The target is a bacterial four-helix bundle protein, or possibly one domain of it: MSESLVYKKAFHFSIDIVNFYKTLLKDKKEYILSKQLLRCGTSVGANIKEALDAQSKPDFLSKMNIALKEASEVEYWLDLLKSIDYLDEKLYRDLMSQCIELNRMLSAIVKTVKCQVKQIKDFS

The starting design is a 64-residue minibinder: MTRAEAEKWISLALMKDLIESANLSPEDKQELKDAKKKFASSEDDEELAKEIQALIEKYLKASQ

The predicted pose of the binder on its target:
Amino acid sequence: MSESLVYKKAFHFSIDIVNFYKTLLKDKKEYILSKQLLRCGTSVGANIKEALDAQSKPDFLSKMNIALKEASEVEYWLDLLKSIDYLDEKLYRDLMSQCIELNRMLSAIVKTVKCQVKQIKDFS
Amino acid sequence: MTRAEAEKWISLALMKDLIESANLSPEDKQELKDAKKKFASSEDDEELAKEIQALIEKYLKASQ
């Protein structure tokens, strides 16, 4: 496993999302909204991994920004699933707290690197 | 760009966020500032990088 803290947390989050997805299939017979959540929830870690393998700072920034967008979309689906009683309070708090932490980390990364990419572009 | 450079950018960005917006004591923020300065000027220091990751994880948890 990568030494990167943000990737480690995103991968753990992906595991929890997959497990929640499985409960929606099995216990709630929910197949449509659960697939949307699965896609964006696992894409966070996938895009972080692509960013870690990026060949340039702009490519790194692009992939981190996609990961941030996916994390924001996860918040929407978690709120929706909670609102329709497909997600209990305890699991909602756990998943949402992980998602908010990832969003904070990704936002910090994007903001910092975006300034550096902008400075290089403006200066040249 | 290398994987180590990408991870260093991540770490420095997270430390900046904790210093600027985390609900931490002035003493904890000063520790982060000192560590960030040392890390920013370092090159290829794997032991320091591990210490920085541990420090970030500690203060991310404390700031929640």

The site has a nonpolar middle, including target Leu52, Phe60, Met64, Met105 and Ile109, bordered by charged residues such as Asp53 and Arg104. The binder lays helix 1 across this surface, while helix 3 runs past target Leu5. All structures and effects described here come from a structural model, so they are likely but have not been checked by experiment.

Every mutation is in the binder and is made on the template, the best design up to that point.

## Design 1: Leu14Ala

Binder Leu14, in helix 1, rests against target Met105. What happens when it is shortened to alanine?

Prediction: The mutation is predicted to impair binding. Ala14 has no lasting contact with the target, and binder Gln53 and Ile56 lose touch with target Leu5. A methyl group is probably too short to reach the methionine. The starting design remains the template.

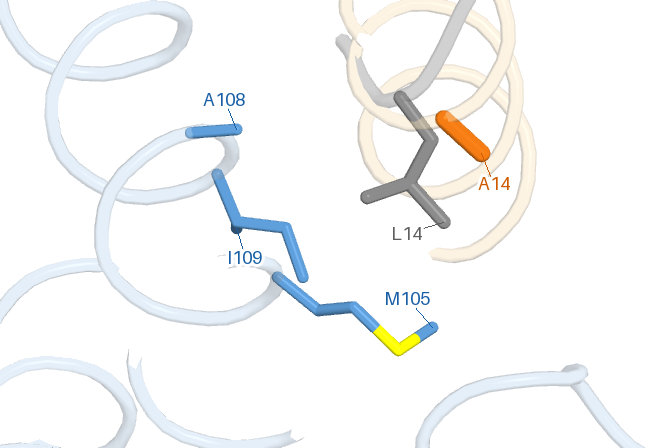
Leu14Ala near target Met105, Ala108 and Ile109, with the old side chain in gray, the new one in orange and target residues in blue. These views use one predicted model apiece and draw its polar contacts as dashes; the text follows the consensus of the predictions, so the two can differ.

## Design 2: Leu14Tyr/Glu57Gln

Leu14 meets target Met105, while Glu57, in helix 3, touches target Leu5 and forms a salt bridge with Lys8. How do an aromatic ring and a neutral amide fare in their places?

Prediction: Together they are predicted to diminish binding. Tyr14 reaches target Leu5 and Val6 as well as Met105, but Gln57 loses the salt bridge, and helix 3 loosens its hold on Leu5. Crowding by the ring or loss of the charge could be responsible.

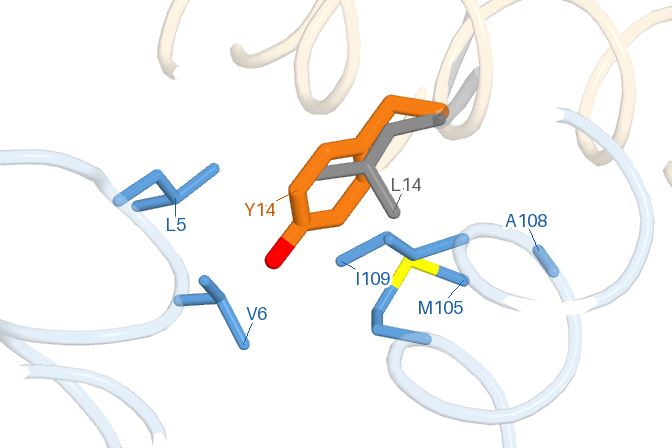
Leu14Tyr beside target Leu5, Val6 and Met105.

## Design 3: Arg3Ala/Trp9Phe

In helix 1, Arg3 lies against target Leu52 and pairs with Asp53, and Trp9 leans on target Lys57 and Phe60. What follows from making both smaller?

Prediction: Binding is predicted to stay about the same. Ala3 gives up the salt bridge and only grazes Leu52. Phe9 keeps Phe60 and trades Lys57 for target Thr112, Val113 and Gln116. Gains and losses may cancel, or both may be minor.

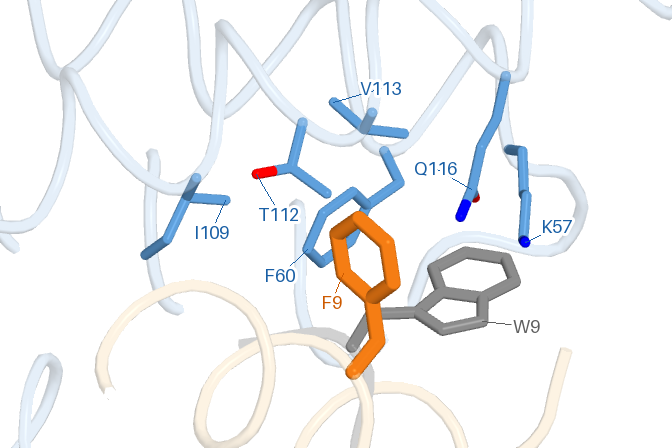
Trp9Phe among target Lys57, Phe60, Thr112, Val113 and Gln116.

## Design 4: Lys50Pro

Lys50, in helix 3, makes no consistent contact with the target. Does a proline here matter?

Prediction: Little change in binding is expected. Pro50 also stays clear of the target. Proline often disrupts helices, but the model appears to tolerate it at this position.

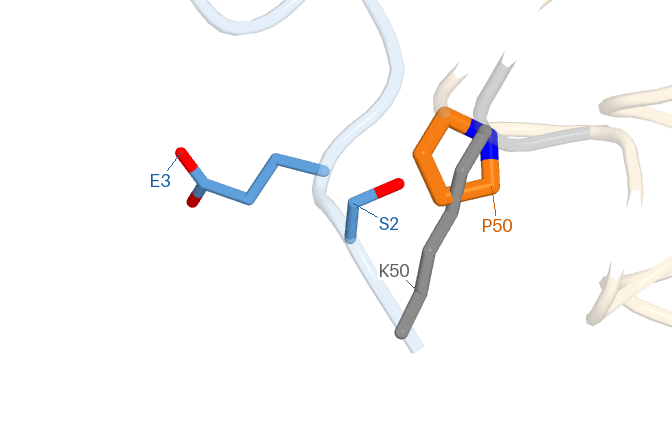
Lys50Pro with target Ser2 and Glu3.

## Design 5: Ile10Leu

Ile10, in helix 1, nestles among target Val6, Phe60, Met64 and Ile109. What is the effect of swapping it for its isomer?

Prediction: The swap is predicted to impair binding severely. Leu10 retains Phe60, Met64 and Ile109 but loses Val6. Leucine branches one carbon farther from the backbone, so this pocket probably selects for shape as well as hydrophobicity.

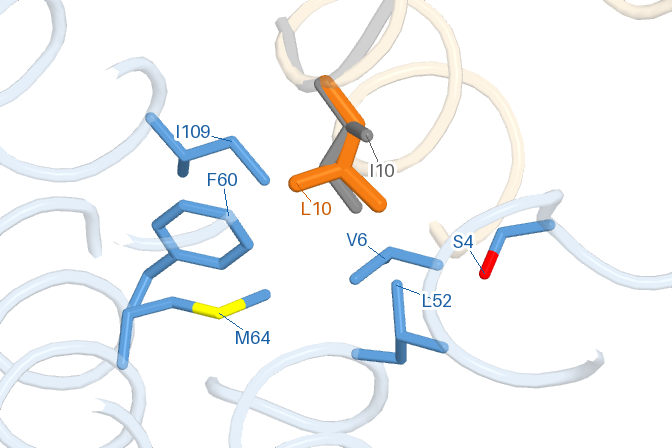
Ile10Leu amid target Val6, Phe60, Met64 and Ile109.

## Design 6: Arg3Lys

Arg3 contacts target Leu52 and makes a salt bridge with Asp53. How does another positive side chain compare?

Prediction: Predicted binding is essentially unchanged. Lys3 preserves the bridge, leaves Leu52 and comes near the like charge of target Lys49. The particular shape of arginine seems unimportant here.

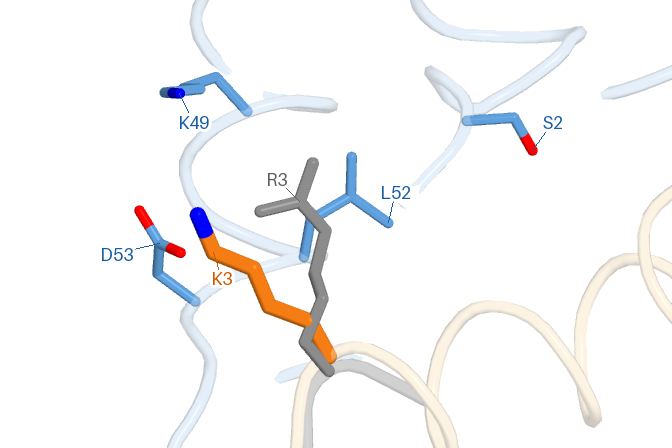
Arg3Lys near target Lys49, Leu52 and Asp53.

## Design 7: Met1Ile/Ile56Asp

Met1, in the loop ahead of helix 1, touches target Ala54 and Phe60 and shares a backbone hydrogen bond with Gln55. Ile56, in helix 3, covers target Leu5. What do a branched first residue and an acid at 56 do?

Prediction: This pair is predicted to diminish binding sharply, and the model cannot place the binder reliably. Pressing a charge against a leucine is a plausible cost, though the loss of Met1 may also contribute.

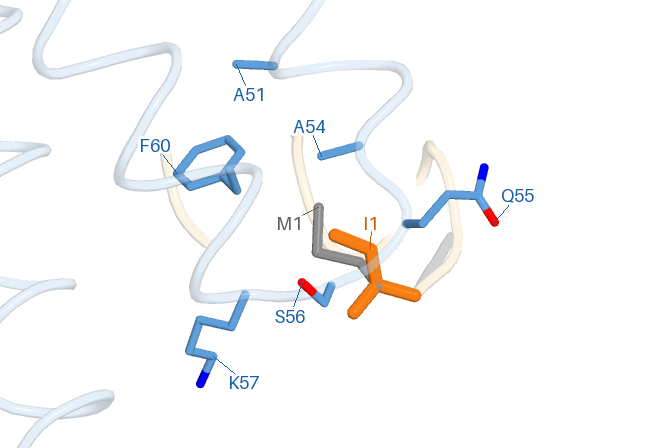
Met1Ile with target Ala54, Gln55 and Phe60.

## Design 8: Ala6Trp/Ala13Lys

On helix 1, Ala6 faces target Leu52 and Phe60, and Ala13 faces target Ile109 and Thr112. What if both side chains grow?

Prediction: The larger residues are predicted to impair binding greatly, leaving no trustworthy arrangement of the complex. The alanines probably let the helix lie close to the target, which tryptophan's bulk, lysine's charge or both could prevent.

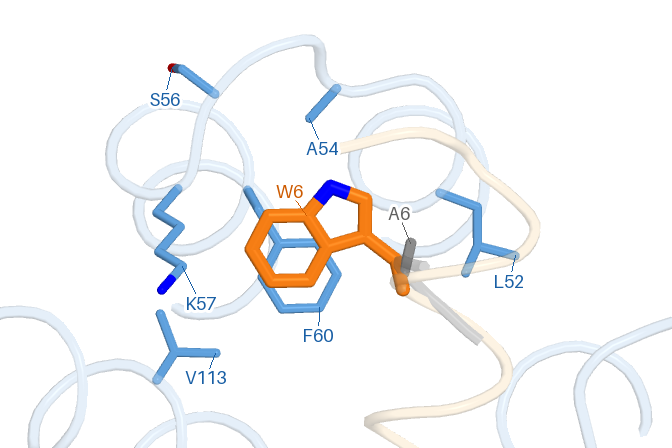
Ala6Trp beside target Leu52, Ala54 and Phe60.

## Design 9: Arg3Gln/Ala13Tyr

Arg3 engages target Leu52 and Asp53, and Ala13 sits on target Ile109 and Thr112. How does binding respond to an amide at 3 and a ring at 13?

Prediction: The combination is predicted to diminish binding. Tyr13 adds target Phe60, Val113 and a hydrogen bond to Gln116, yet Gln3 lacks the salt bridge and binder Met1 slips off Phe60. Since Design 3 tolerates losing that bridge, the bulky tyrosine is the likelier cause, although it is not tested alone.

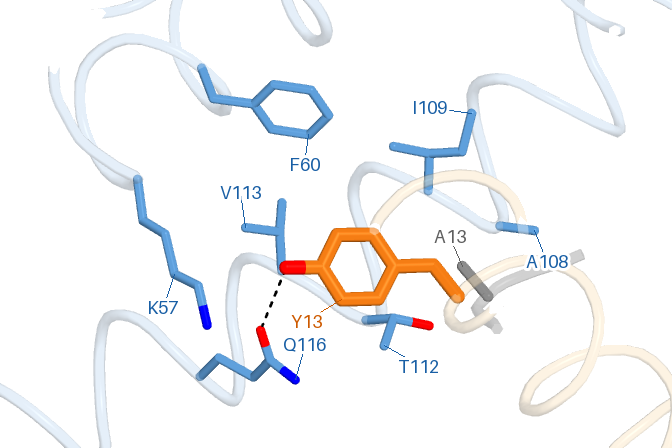
Ala13Tyr among target Phe60, Ile109, Thr112, Val113 and Gln116.

## Design 10: Ala13Val

Ala13 offers just a methyl group to target Ile109 and Thr112. What does a modest nonpolar enlargement bring?

Prediction: It is predicted to leave binding much as it is. Val13 adds target Ala108 and binder Trp9 shifts toward target Val113, while binder Met1 and Ala6 lose Phe60. There seems to be room for valine, but no net benefit.

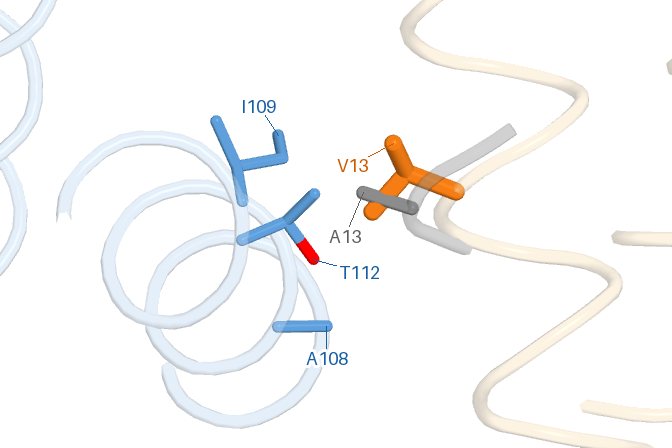
Ala13Val against target Ala108, Ile109 and Thr112.

## Design 11: Met1Tyr/Leu14Tyr

Met1 lies by target Ala54, Gln55 and Phe60, and Leu14 by target Met105. What comes of putting tyrosine at both?

Prediction: The two tyrosines are predicted to impair binding heavily, and the binder's placement becomes uncertain. Both designs containing Tyr14 fare poorly, which suggests that the ring fits badly, but each carries a second mutation that could be at fault.

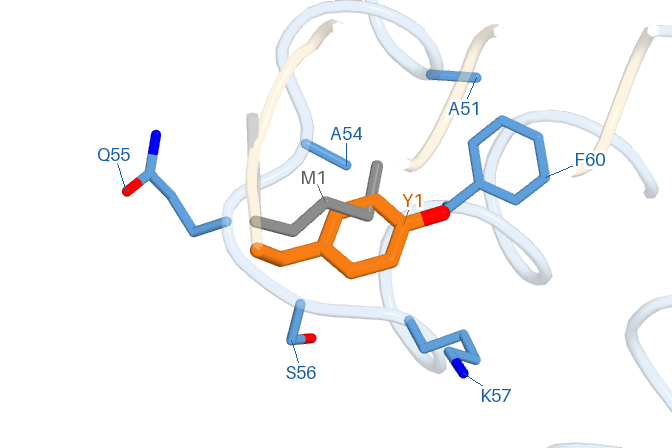
Met1Tyr near target Ala54, Gln55 and Phe60.

## Design 12: Trp9Ile

Trp9 sets its large ring against target Lys57 and Phe60. How does a compact aliphatic residue compare?

Prediction: Isoleucine is predicted to boost binding strongly. It touches the same target residues, so the contacts do not explain the gain. Perhaps a smaller side chain settles more easily beside Phe60. This design becomes the template.

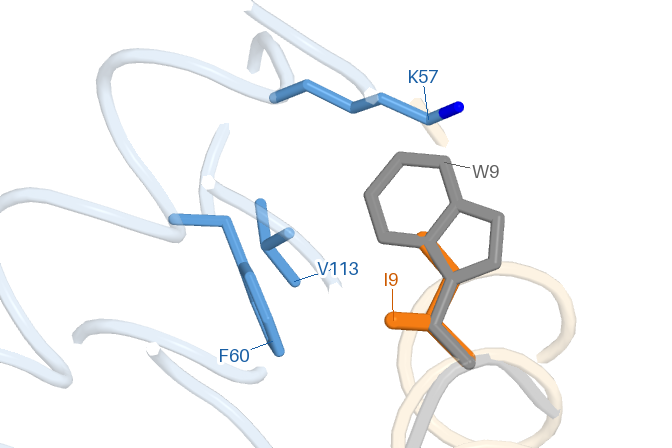
Trp9Ile with target Lys57, Phe60 and Val113.

## Design 13: Ser21Asp/Tyr59Met

Ser21, in the loop after helix 1, only brushes target Arg104, and Tyr59, in helix 3, has no stable target contact. What do aspartate and methionine change?

Prediction: They are predicted to improve binding. Asp21 forms a salt bridge with Arg104, which already pairs with binder Asp17, while Met59 stays off the interface. The added charge pair is the likely reason, though neither mutation is tested separately. Both join Ile9 in the template.

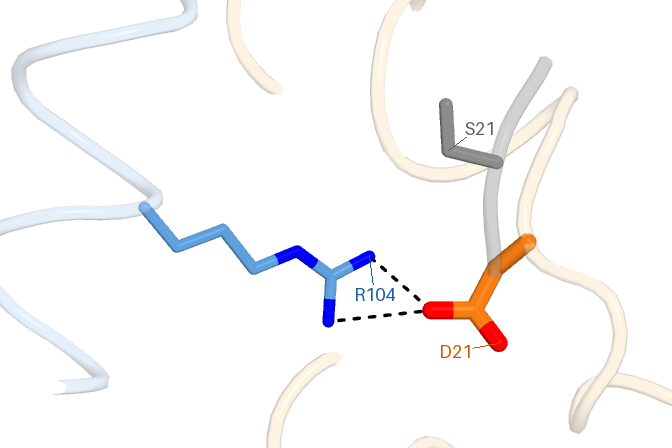
Ser21Asp beside target Arg104.

## Design 14: Ile9Phe/Lys50Asp

In this template, Ile9 contacts target Phe60, and Lys50 skims target Ser2. What results from a ring at 9 and a reversed charge at 50?

Prediction: No appreciable shift in binding is predicted, and the template stands. Phe9 adds target Thr112, Val113 and Gln116, Asp50 finds no steady partner, and binder Ala6 loses target Leu52. The ring's wider reach may be offset by that loss.

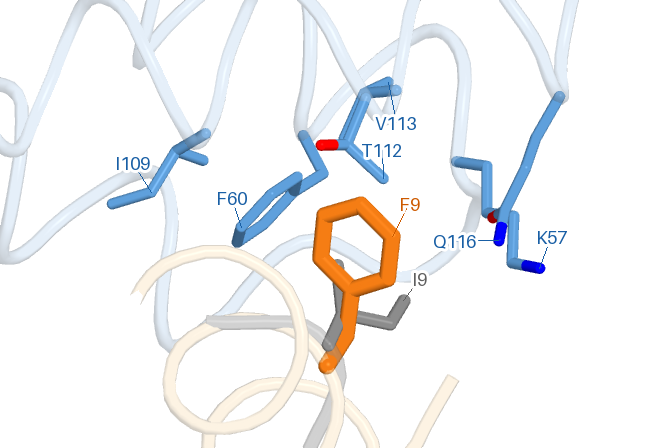
Ile9Phe among target Phe60, Thr112, Val113 and Gln116.

## Design 15: Met1Arg

Met1 now rests on target Ser56 and Phe60 and keeps its backbone hydrogen bond with Gln55. What happens with arginine in its place?

Prediction: Arginine is predicted to diminish binding. It holds none of those contacts, and binder Arg3 ends up near the positive target Lys49. Methionine's flexible nonpolar chain probably helps tether this end of the binder to Phe60.

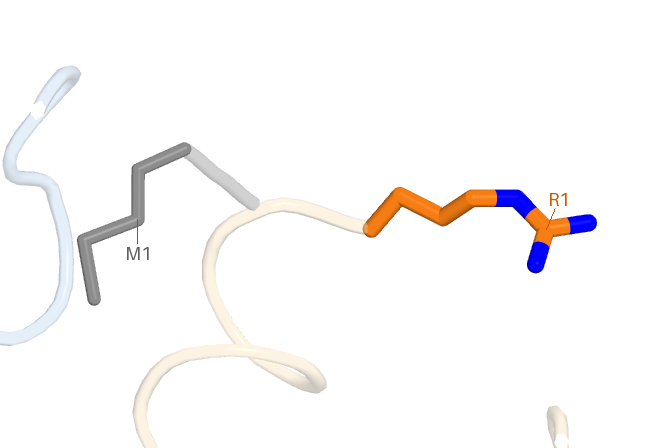
Met1Arg, with the template binder laid onto the new pose.

## Design 16: Ile9Phe/Glu57Asp

Ile9 touches target Phe60, and Glu57 now touches only target Leu5. How does phenylalanine fare alongside a shorter acid?

Prediction: Binding is predicted to hold level, so neither mutation is kept. Phe9 again reaches target Thr112, Val113 and Gln116. Asp57 bridges to target Lys9 but approaches the negative Glu101. Binder Ala6 and Ala13 lose target Leu52 and Ile109, respectively, which may balance the gains.

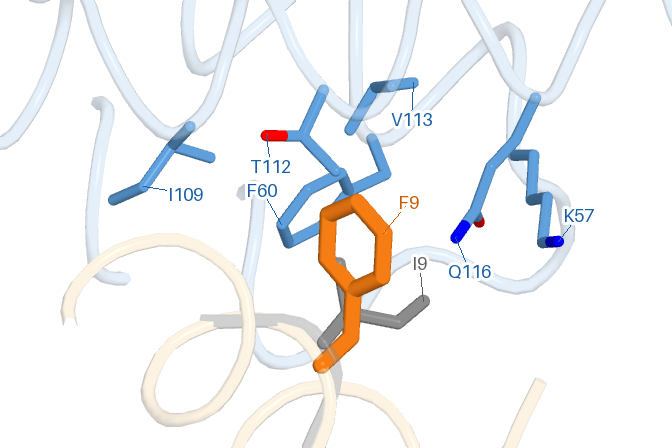
Ile9Phe with target Phe60, Ile109, Thr112, Val113 and Gln116.

## Design 17: Asp17Asn

Asp17, in helix 1, forms a salt bridge with target Arg104 and abuts Ala108. What does a neutral residue of similar shape do?

Prediction: The amide is predicted to impair binding. Asn17 still meets Ala108, but a hydrogen bond replaces the salt bridge. With shape nearly constant, the negative charge appears to be what matters.

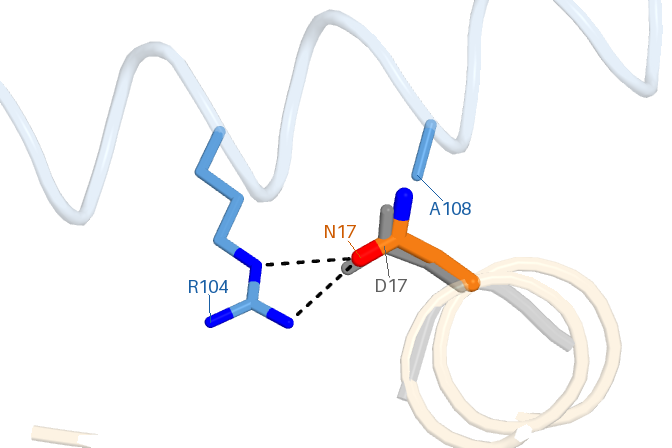
Asp17Asn next to target Arg104 and Ala108.

## Design 18: Ile10Leu/Ile56Ala

Ile10 occupies the pocket of target Val6, Phe60, Met64 and Ile109, and Ile56 lies on target Leu5. What is the result of changing both?

Prediction: This is predicted to diminish binding drastically. Leu10 gains target Leu52 but again misses Val6, and Ala56 hardly reaches Leu5. Design 5 suggests that Ile10Leu could account for the drop alone, so the cost of Ile56Ala is unclear.

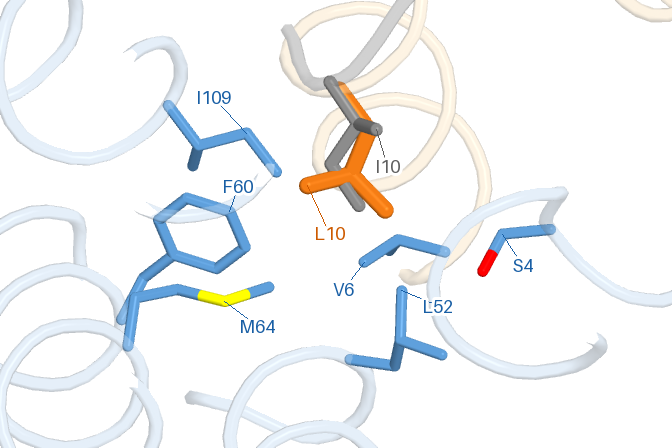
Ile10Leu amid target Val6, Leu52, Phe60, Met64 and Ile109.

## Design 19: Arg3Glu/Glu57Asp

Arg3 contacts target Leu52 and pairs with Asp53, while Glu57 rests on target Leu5. What follows from reversing the first charge and shortening the second side chain?

Prediction: The pair is predicted to improve binding. Glu3 keeps Leu52 and hydrogen-bonds to target Ser2, despite the nearby negative Asp53. Asp57 keeps Leu5 and pairs with target Lys9, despite Glu101. Binder Gln53 settles against Leu5, and binder Leu60 against target Arg104. These gains probably outweigh the repulsions, but neither mutation can be credited alone. Both enter the template.

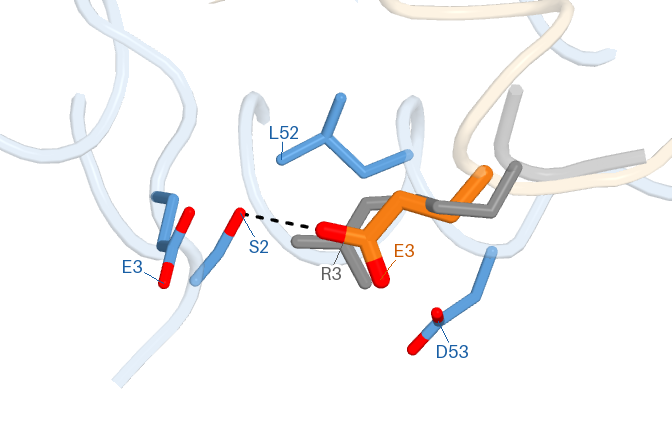
Arg3Glu near target Ser2, Leu52 and Asp53.

## The final design

The best design overall is Design 19, carrying Arg3Glu/Trp9Ile/Ser21Asp/Glu57Asp/Tyr59Met, a set predicted to boost binding greatly over the start.

Its sequence is: MTEAEAEKIISLALMKDLIEDANLSPEDKQELKDAKKKFASSEDDEELAKEIQALIDKMLKASQ

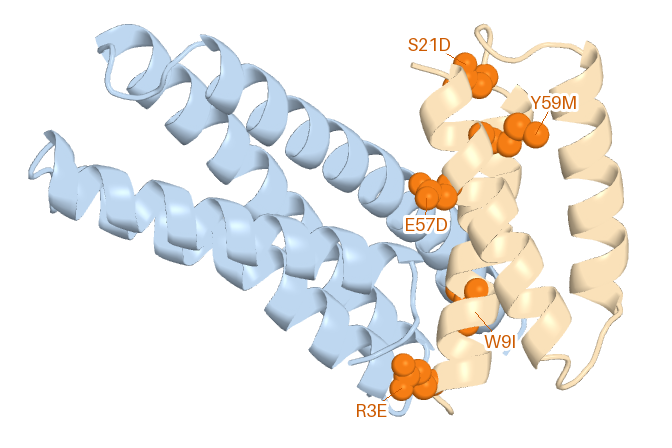
The final complex, with the target in pale blue, the binder in pale orange and side chains that differ from the start as orange spheres.

## What this target wants

The predictions favor a closely fitted nonpolar face on binder helix 1. At its center, Ile10 fills the pocket of target Val6, Phe60, Met64 and Ile109. Around it, they favor small residues at 6 and 13, leucine at 14 against target Met105, and methionine at 1 near target Phe60. At 9, isoleucine is much preferred to tryptophan. Phenylalanine is harder to place, since in paired mutations it comes out level with each.

At the rim, the predictions favor acids at binder 17 and, less certainly, 21, facing target Arg104. On helix 3, they support keeping nonpolar Ile56 over target Leu5, and Asp57 facing target Lys9 when combined with binder Glu3. Binder positions 3 and 50 accept varied side chains.

The changes to avoid are leucine at 10, alanine at 14, arginine at 1 and loss of the charge at 17. Large residues at 6 and 13, isoleucine at 1, tyrosine at 1 or 14, and a small or charged residue at 56 also look unfavorable, though that evidence comes only from paired mutations.